Designing a minibinder against a Myroides MmcQ/YjbR protein

The target was an MmcQ/YjbR family DNA-binding protein from Myroides, or possibly one domain of it.

Target sequence: MELDELYAYCNAKQQVISGFPFDEHLLTFRIGGKIFAMIAMHFWEAGNQNIILKCDPDLAIELREKYSSITHGYTMNKKHWNTIYLKGGFSTDQLMEWIDHSYDLVVATLPLKERLSLIK

The site centred on hydrophobic strand residues of the target (Leu26, Ile35, Met38 and Ile52), with Phe43 on an adjoining helix and Lys54 supplying a positive charge. Around them lay target loops bearing Phe22, Asp23, Gly33, Tyr74 and Met76.

The starting binder had 88 residues in three helices: YEEMVRSVKELVAKYKKKVAEAKAKGPEAEKAALREAIRELKKKLAIVKYEYNNIDFSGPNGQIAQDMYEAGIYVLQSYIAHYQSLIQ

Its third helix ran across the site, while the first met target Phe22 and the second met target Met76. All structures and outcomes here were computed from predicted interfaces, not measured. Each variant swapped binder residues in the baseline, meaning the best design up to that point, and was compared with it.

1. Tryptophan in place of Asp67 was expected to hurt badly. This third-helix aspartate had formed a salt bridge with target Lys54 and a hydrogen bond to the backbone of target Ile35. The indole lay against target Pro21, Arg30, Gly33 and Ile35 but made neither polar link, and the added surface apparently could not compensate.

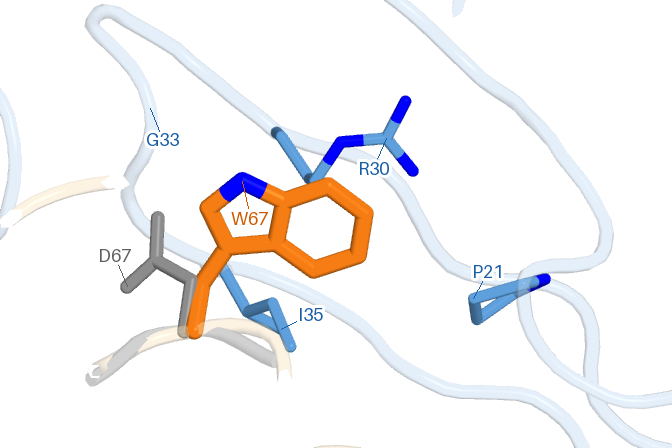
Tryptophan (orange) in place of Asp67 (gray, old binder overlaid on the new pose), with target Pro21, Arg30, Gly33 and Ile35 in blue. The close-ups each come from a single predicted structure, whose polar contacts are dashed; the discussion ignores those that don't recur across predictions.

2. Phenylalanine in place of Val75 was expected to help, and it entered the baseline. The ring kept valine's contacts from the third helix to target Phe22 and Leu26 and also reached Asp23, probably filling that space better. Nearby, binder Tyr74 gained a hydrogen bond to the backbone of target Ala40, and binder Gln77 gained one to the backbone of target Tyr74.

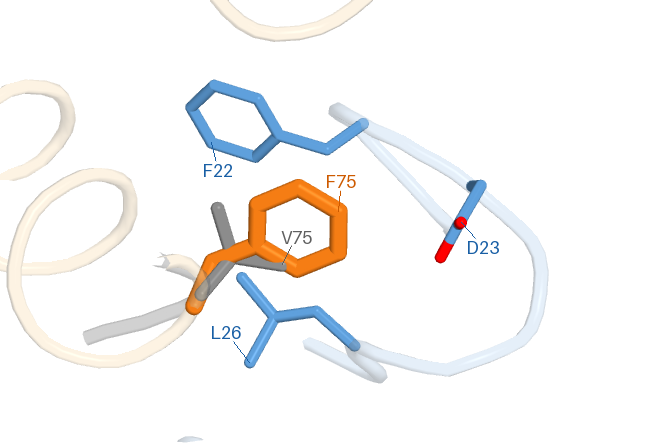
Phenylalanine in place of Val75, beside target Phe22, Asp23 and Leu26.

3. Methionine in place of Lys44 was expected to make little difference and was not kept. Neither side chain at this second-helix position had lasting contact with the target.

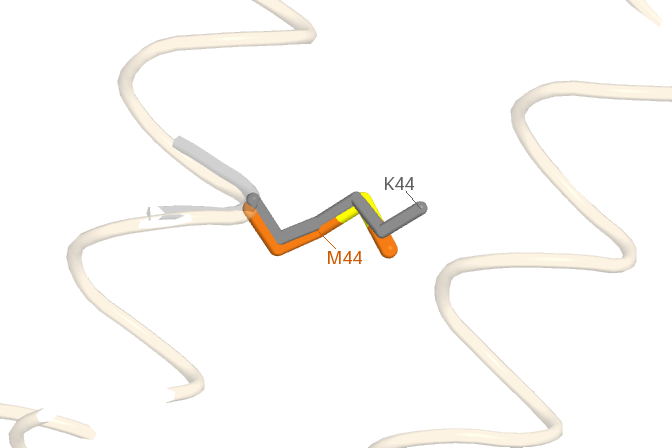
Methionine in place of Lys44, with no target residue near enough to draw.

4. Tyrosine in place of Ala71 was expected to hurt greatly. The alanine had only brushed target Phe22, Leu26, Ile35 and Met38 at the centre of the site. Tyrosine pressed against Ile35, and binder Asp67 lost its hydrogen bond to that residue's backbone, suggesting that the ring was too large and displaced the helix.

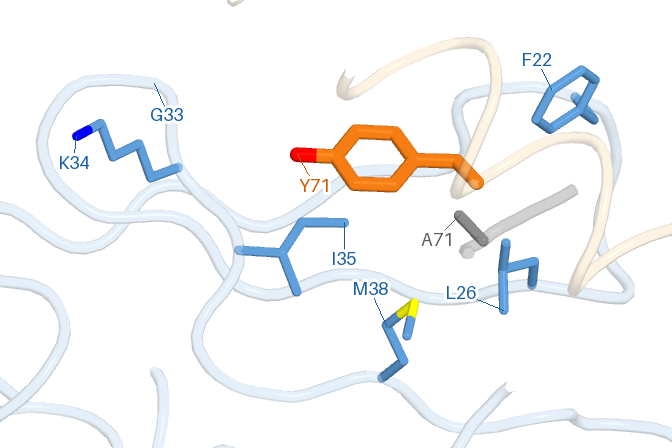
Tyrosine in place of Ala71, among target Phe22, Leu26, Ile35 and Met38.

5. Alanine in place of Gln77, with leucine in place of Tyr79, was expected to hurt. Alanine gave up the backbone hydrogen bond and packing with target Tyr74. Leucine lost the hydrogen bond to target Asp23 and only grazed His25 and His42. Either loss along the third helix could have been responsible.

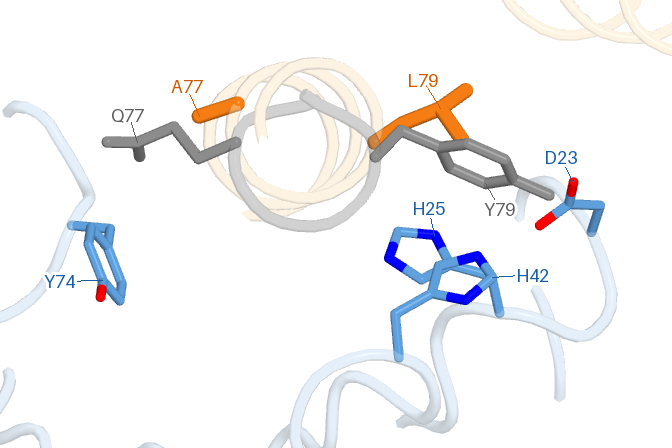
Alanine in place of Gln77 and leucine in place of Tyr79, near target Asp23, His25, His42 and Tyr74.

6. Together, glutamine in place of Asn53 and tryptophan in place of Glu70 were expected to hurt. Position 53, on the second helix, skimmed target Met76 either way. Tryptophan still lay against the target loop but lacked glutamate's hydrogen bonds to the Met76 and Asn77 backbone, a plausible cost. Binder Asp67 also lost its salt bridge.

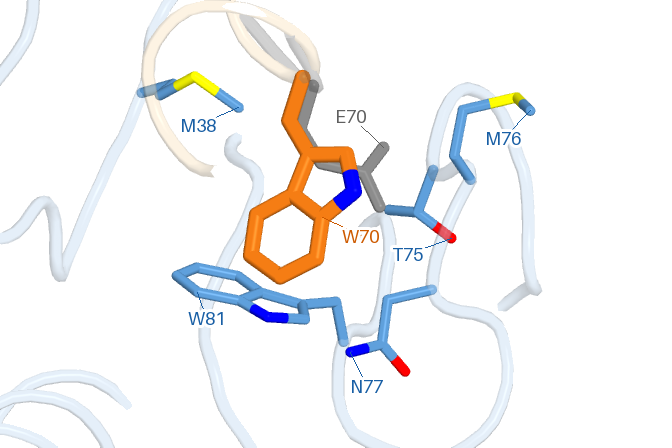
Tryptophan in place of Glu70, beside target Met76, Asn77 and Trp81.

7. The variant with leucine in place of Ile64 and glutamate in place of Asp67 was expected to hurt. Leucine lost the contact with target Gly33, while glutamate preserved the links to target Ile35 and Lys54. Binder Glu70 lost its hold on target Thr75 and Met76, so the longer acid may have shifted the helix, though the swaps were not separated.

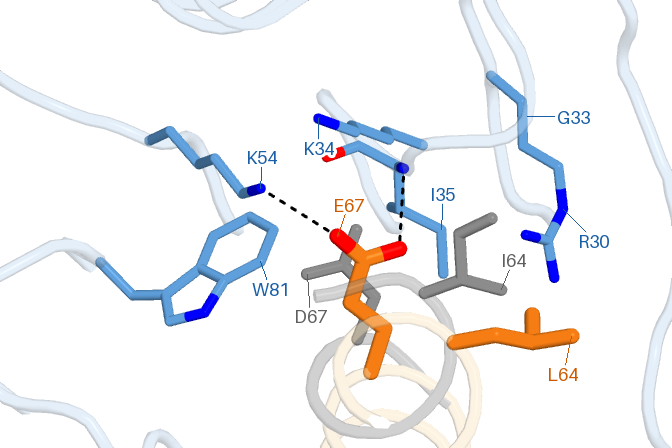
Leucine in place of Ile64 and glutamate in place of Asp67, near target Gly33, Ile35 and Lys54.

8. Valine in place of Asp67 plus isoleucine in place of Gln77 was expected to hurt. Valine touched target Ile35 and Trp81, and isoleucine still met target Tyr74. However, the salt bridge and both hydrogen bonds to the target backbone disappeared, and hydrophobic contact seemed a poor substitute.

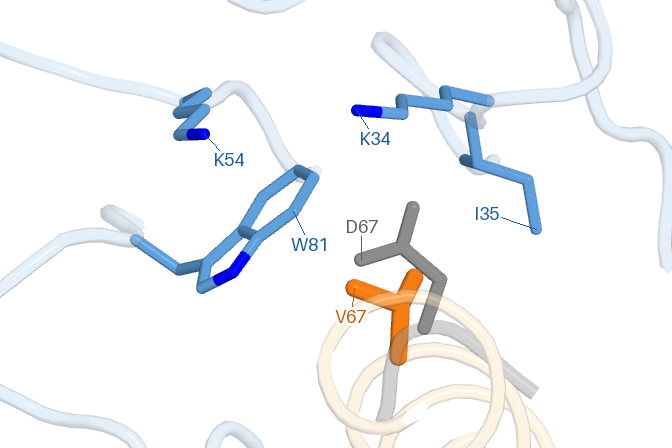
Valine in place of Asp67, with target Lys34, Ile35, Lys54 and Trp81.

9. Putting phenylalanine in place of Ile64 and arginine in place of Tyr74 was expected to hurt. Phenylalanine added contact with target Arg30. Arginine kept the hydrogen bond to target Asn50 and still met Phe43 and Ile52, but lost the rest of tyrosine's pocket, including Leu26, Met38 and Ala40. A flexible, charged chain probably suited that largely nonpolar pocket poorly.

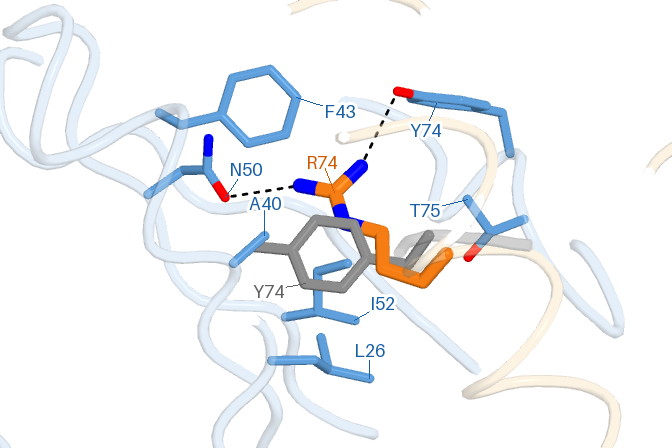
Arginine in place of binder Tyr74, among target Leu26, Ala40, Phe43, Asn50 and Ile52.

10. Arginine in place of Gln63, paired with alanine in place of Ile64, was expected to hurt. Early in the third helix, glutamine had rested against target Lys34, and arginine brought a like charge close to it. Alanine no longer reached target Gly33. Repulsion and lost packing may both have contributed.

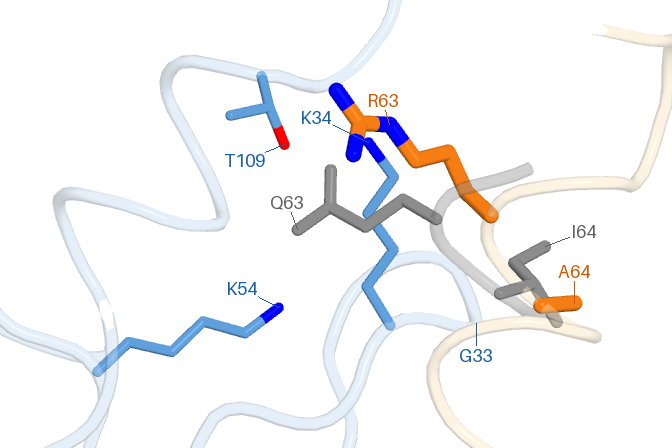
Arginine in place of Gln63 and alanine in place of Ile64, near target Gly33 and Lys34.

11. Asparagine in place of both Asp67 and Tyr74 was expected to hurt severely. At 67, the neutral amide kept the hydrogen bond to target Ile35 but lost the salt bridge. At 74, it scarcely reached the pocket walls and made neither of tyrosine's hydrogen bonds. Two anchors seemed to have weakened at once.

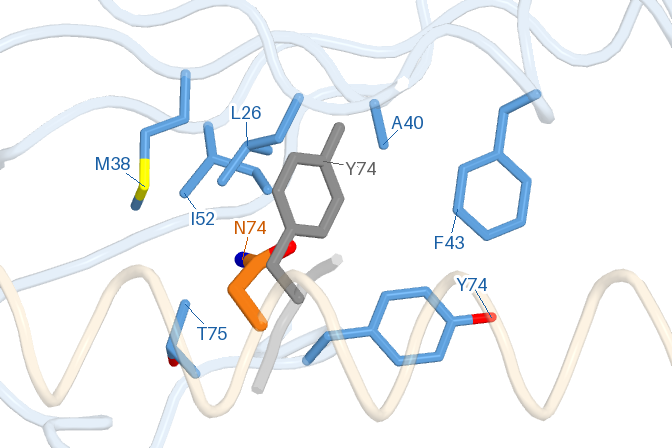
Asparagine in place of binder Tyr74, among target Leu26, Met38, Phe43 and Ile52.

12. Arginine in place of Ala71 and glutamate in place of Tyr79 were expected to hurt badly. The binder could not be placed reliably, so no new contacts could be read. Conceivably, arginine crowded the hydrophobic centre while glutamate repelled target Asp23, the tyrosine's former partner.

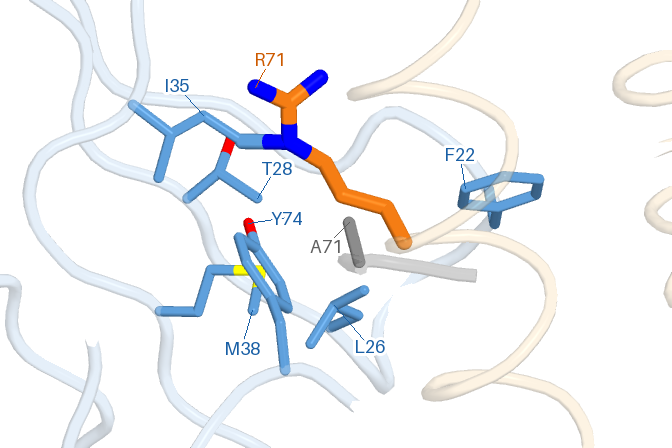
Arginine in place of Ala71, with target Phe22, Leu26, Ile35 and Met38.

13. With glutamate in place of Gln84, no real change was expected. This position near the end of the third helix did not engage the target with or without the charge, and the baseline stood.

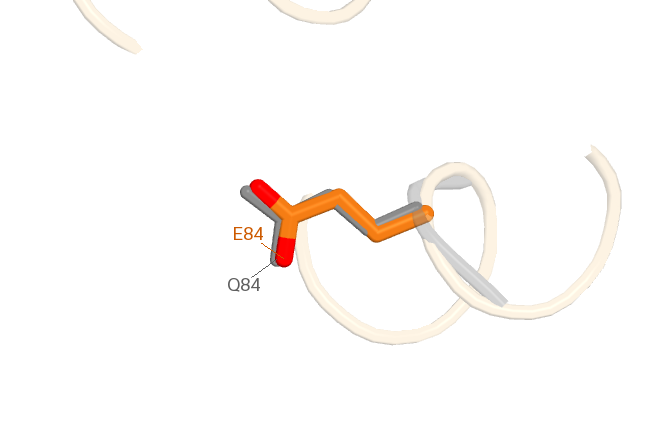
Glutamate in place of Gln84, with no target residue in range.

14. Methionine in place of Asp67, combined with serine in place of Ala71, was expected to hurt greatly. Methionine lay against target Lys34 and Ile35 without aspartate's polar links. Serine made the same faint contacts as alanine but put a hydroxyl in nonpolar surroundings, possibly adding to the cost. Binder Met68 also came away from target Pro21 and Phe22.

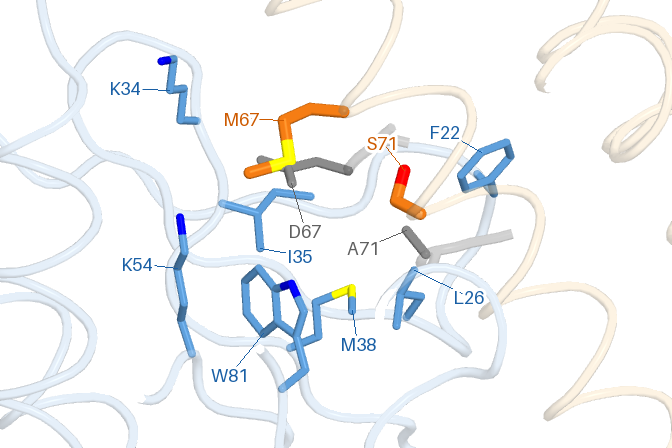
Methionine in place of Asp67 and serine in place of Ala71, near target Phe22, Ile35, Met38 and Lys54.

15. Isoleucine in place of Val19 and alanine in place of Leu34 were expected to help, and both joined the baseline. These positions, on the first and second helices respectively, had no stable target contact before or after. The contacts therefore did not explain the gain.

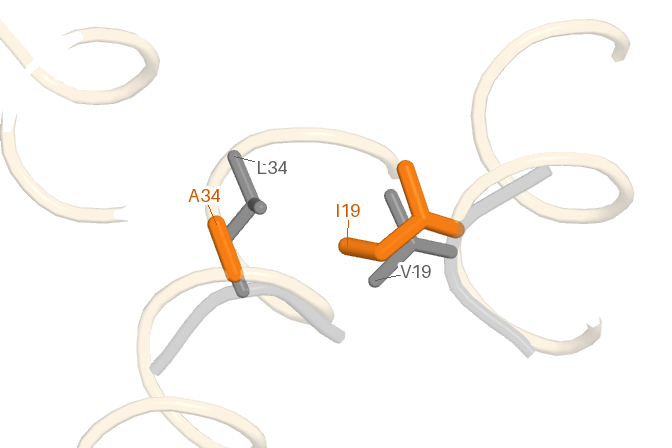
Isoleucine in place of Val19 and alanine in place of Leu34, with no target residue nearby.

16. Proline in place of Tyr1, with methionine in place of Lys44, was expected to help, and the pair was carried forward. Neither position engaged the target, leaving the cause unclear. The methionine alone had been neutral in variant 3, which hinted at a role for the N-terminal proline, but that comparison used an earlier baseline.

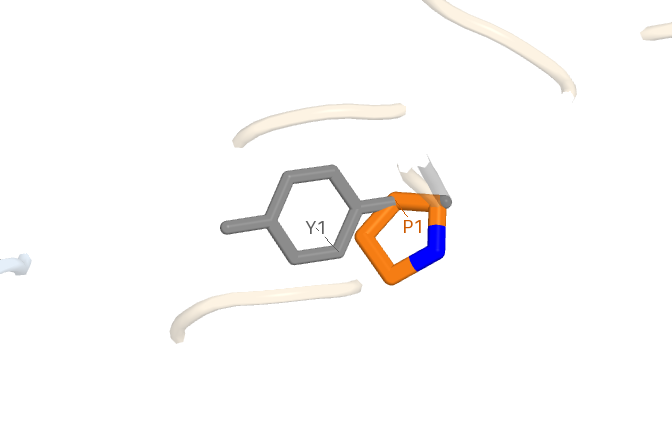
Proline in place of Tyr1, with no target residue close enough to show.

17. Arginine in place of Asn53 and methionine in place of Gln66 were expected to neither help nor hurt, and were left out. Arginine made fuller contact with target Met76, while methionine lost a faint touch on target Asn77. These peripheral changes were perhaps minor or offsetting.

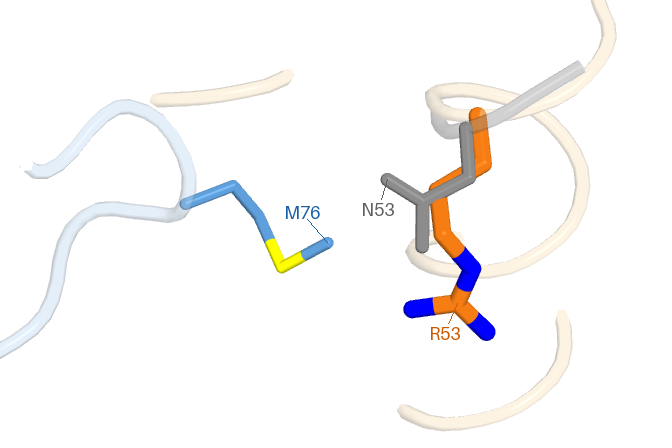
Arginine in place of Asn53, beside target Met76.

18. Proline in place of Ala71 was expected to hurt. It sat more firmly against target Ile35 and Met38, but binder Ile64, Asp67 and Met68 each lost some packing. Proline cannot donate a helical backbone hydrogen bond and probably distorted this stretch.

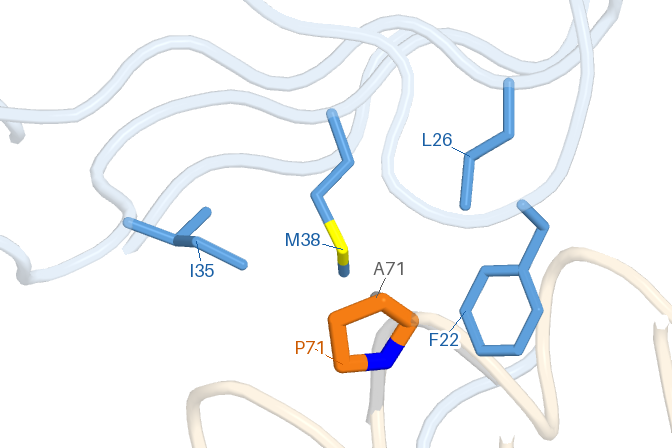
Proline in place of Ala71, facing target Phe22, Leu26, Ile35 and Met38.

19. From glutamate in place of Lys9, little effect was expected, and lysine stayed. Both side chains leaned from the first helix onto target Phe22, suggesting that this contact relied on their hydrocarbon portions more than their charge.

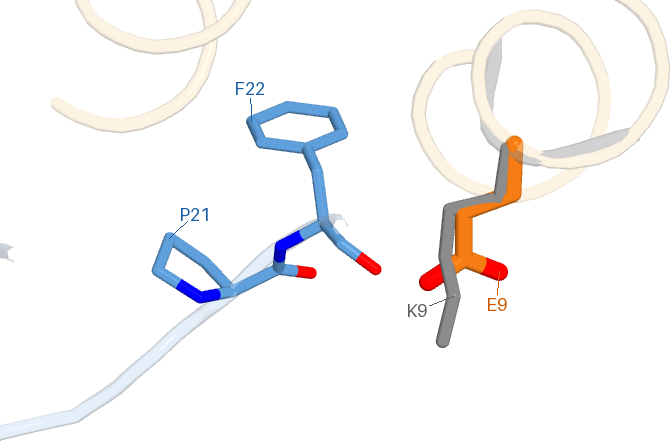
Glutamate in place of Lys9, beside target Pro21 and Phe22.

The best design overall was variant 16, which carried Pro1, Ile19, Ala34, Met44 and Phe75. Together these swaps were expected to help greatly relative to the start, and the interface was predicted with confidence.

Final sequence: PEEMVRSVKELVAKYKKKIAEAKAKGPEAEKAAAREAIRELKKMLAIVKYEYNNIDFSGPNGQIAQDMYEAGIYFLQSYIAHYQSLIQ

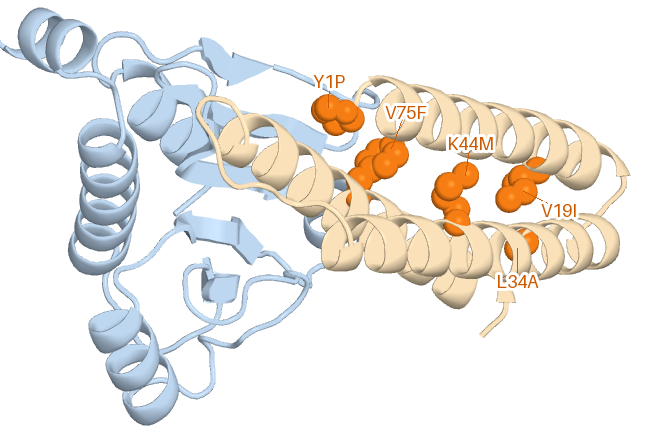
The whole final complex, with the target pale blue, the binder pale orange and side chains that differ from the start as orange spheres.

Against this target, the predictions favored a third helix combining aromatic packing with well-placed polar groups. Binder Tyr74 filled the pocket around target Met38 and Ile52 while hydrogen bonding to Ala40 and Asn50. Phenylalanine at binder position 75 covered target Phe22 and Leu26, and was the only swap expected to help when made alone. Position 67 did best as aspartate, which reached both target Lys54 and the Ile35 backbone, and position 71 did best as a small, helix-friendly alanine.

With less certainty, since the evidence came from paired swaps, the predictions also favored keeping binder Glu70, Gln77 and Tyr79 for hydrogen bonds to the target loops, and binder Ile64 against target Gly33. They went against bulk or proline at 71, trading polar links for hydrophobic surface, and placing positive charge beside target Lys34. Binder positions 9 and 84 tolerated a change of charge, and positions away from the interface offered further predicted gains that the contacts did not account for.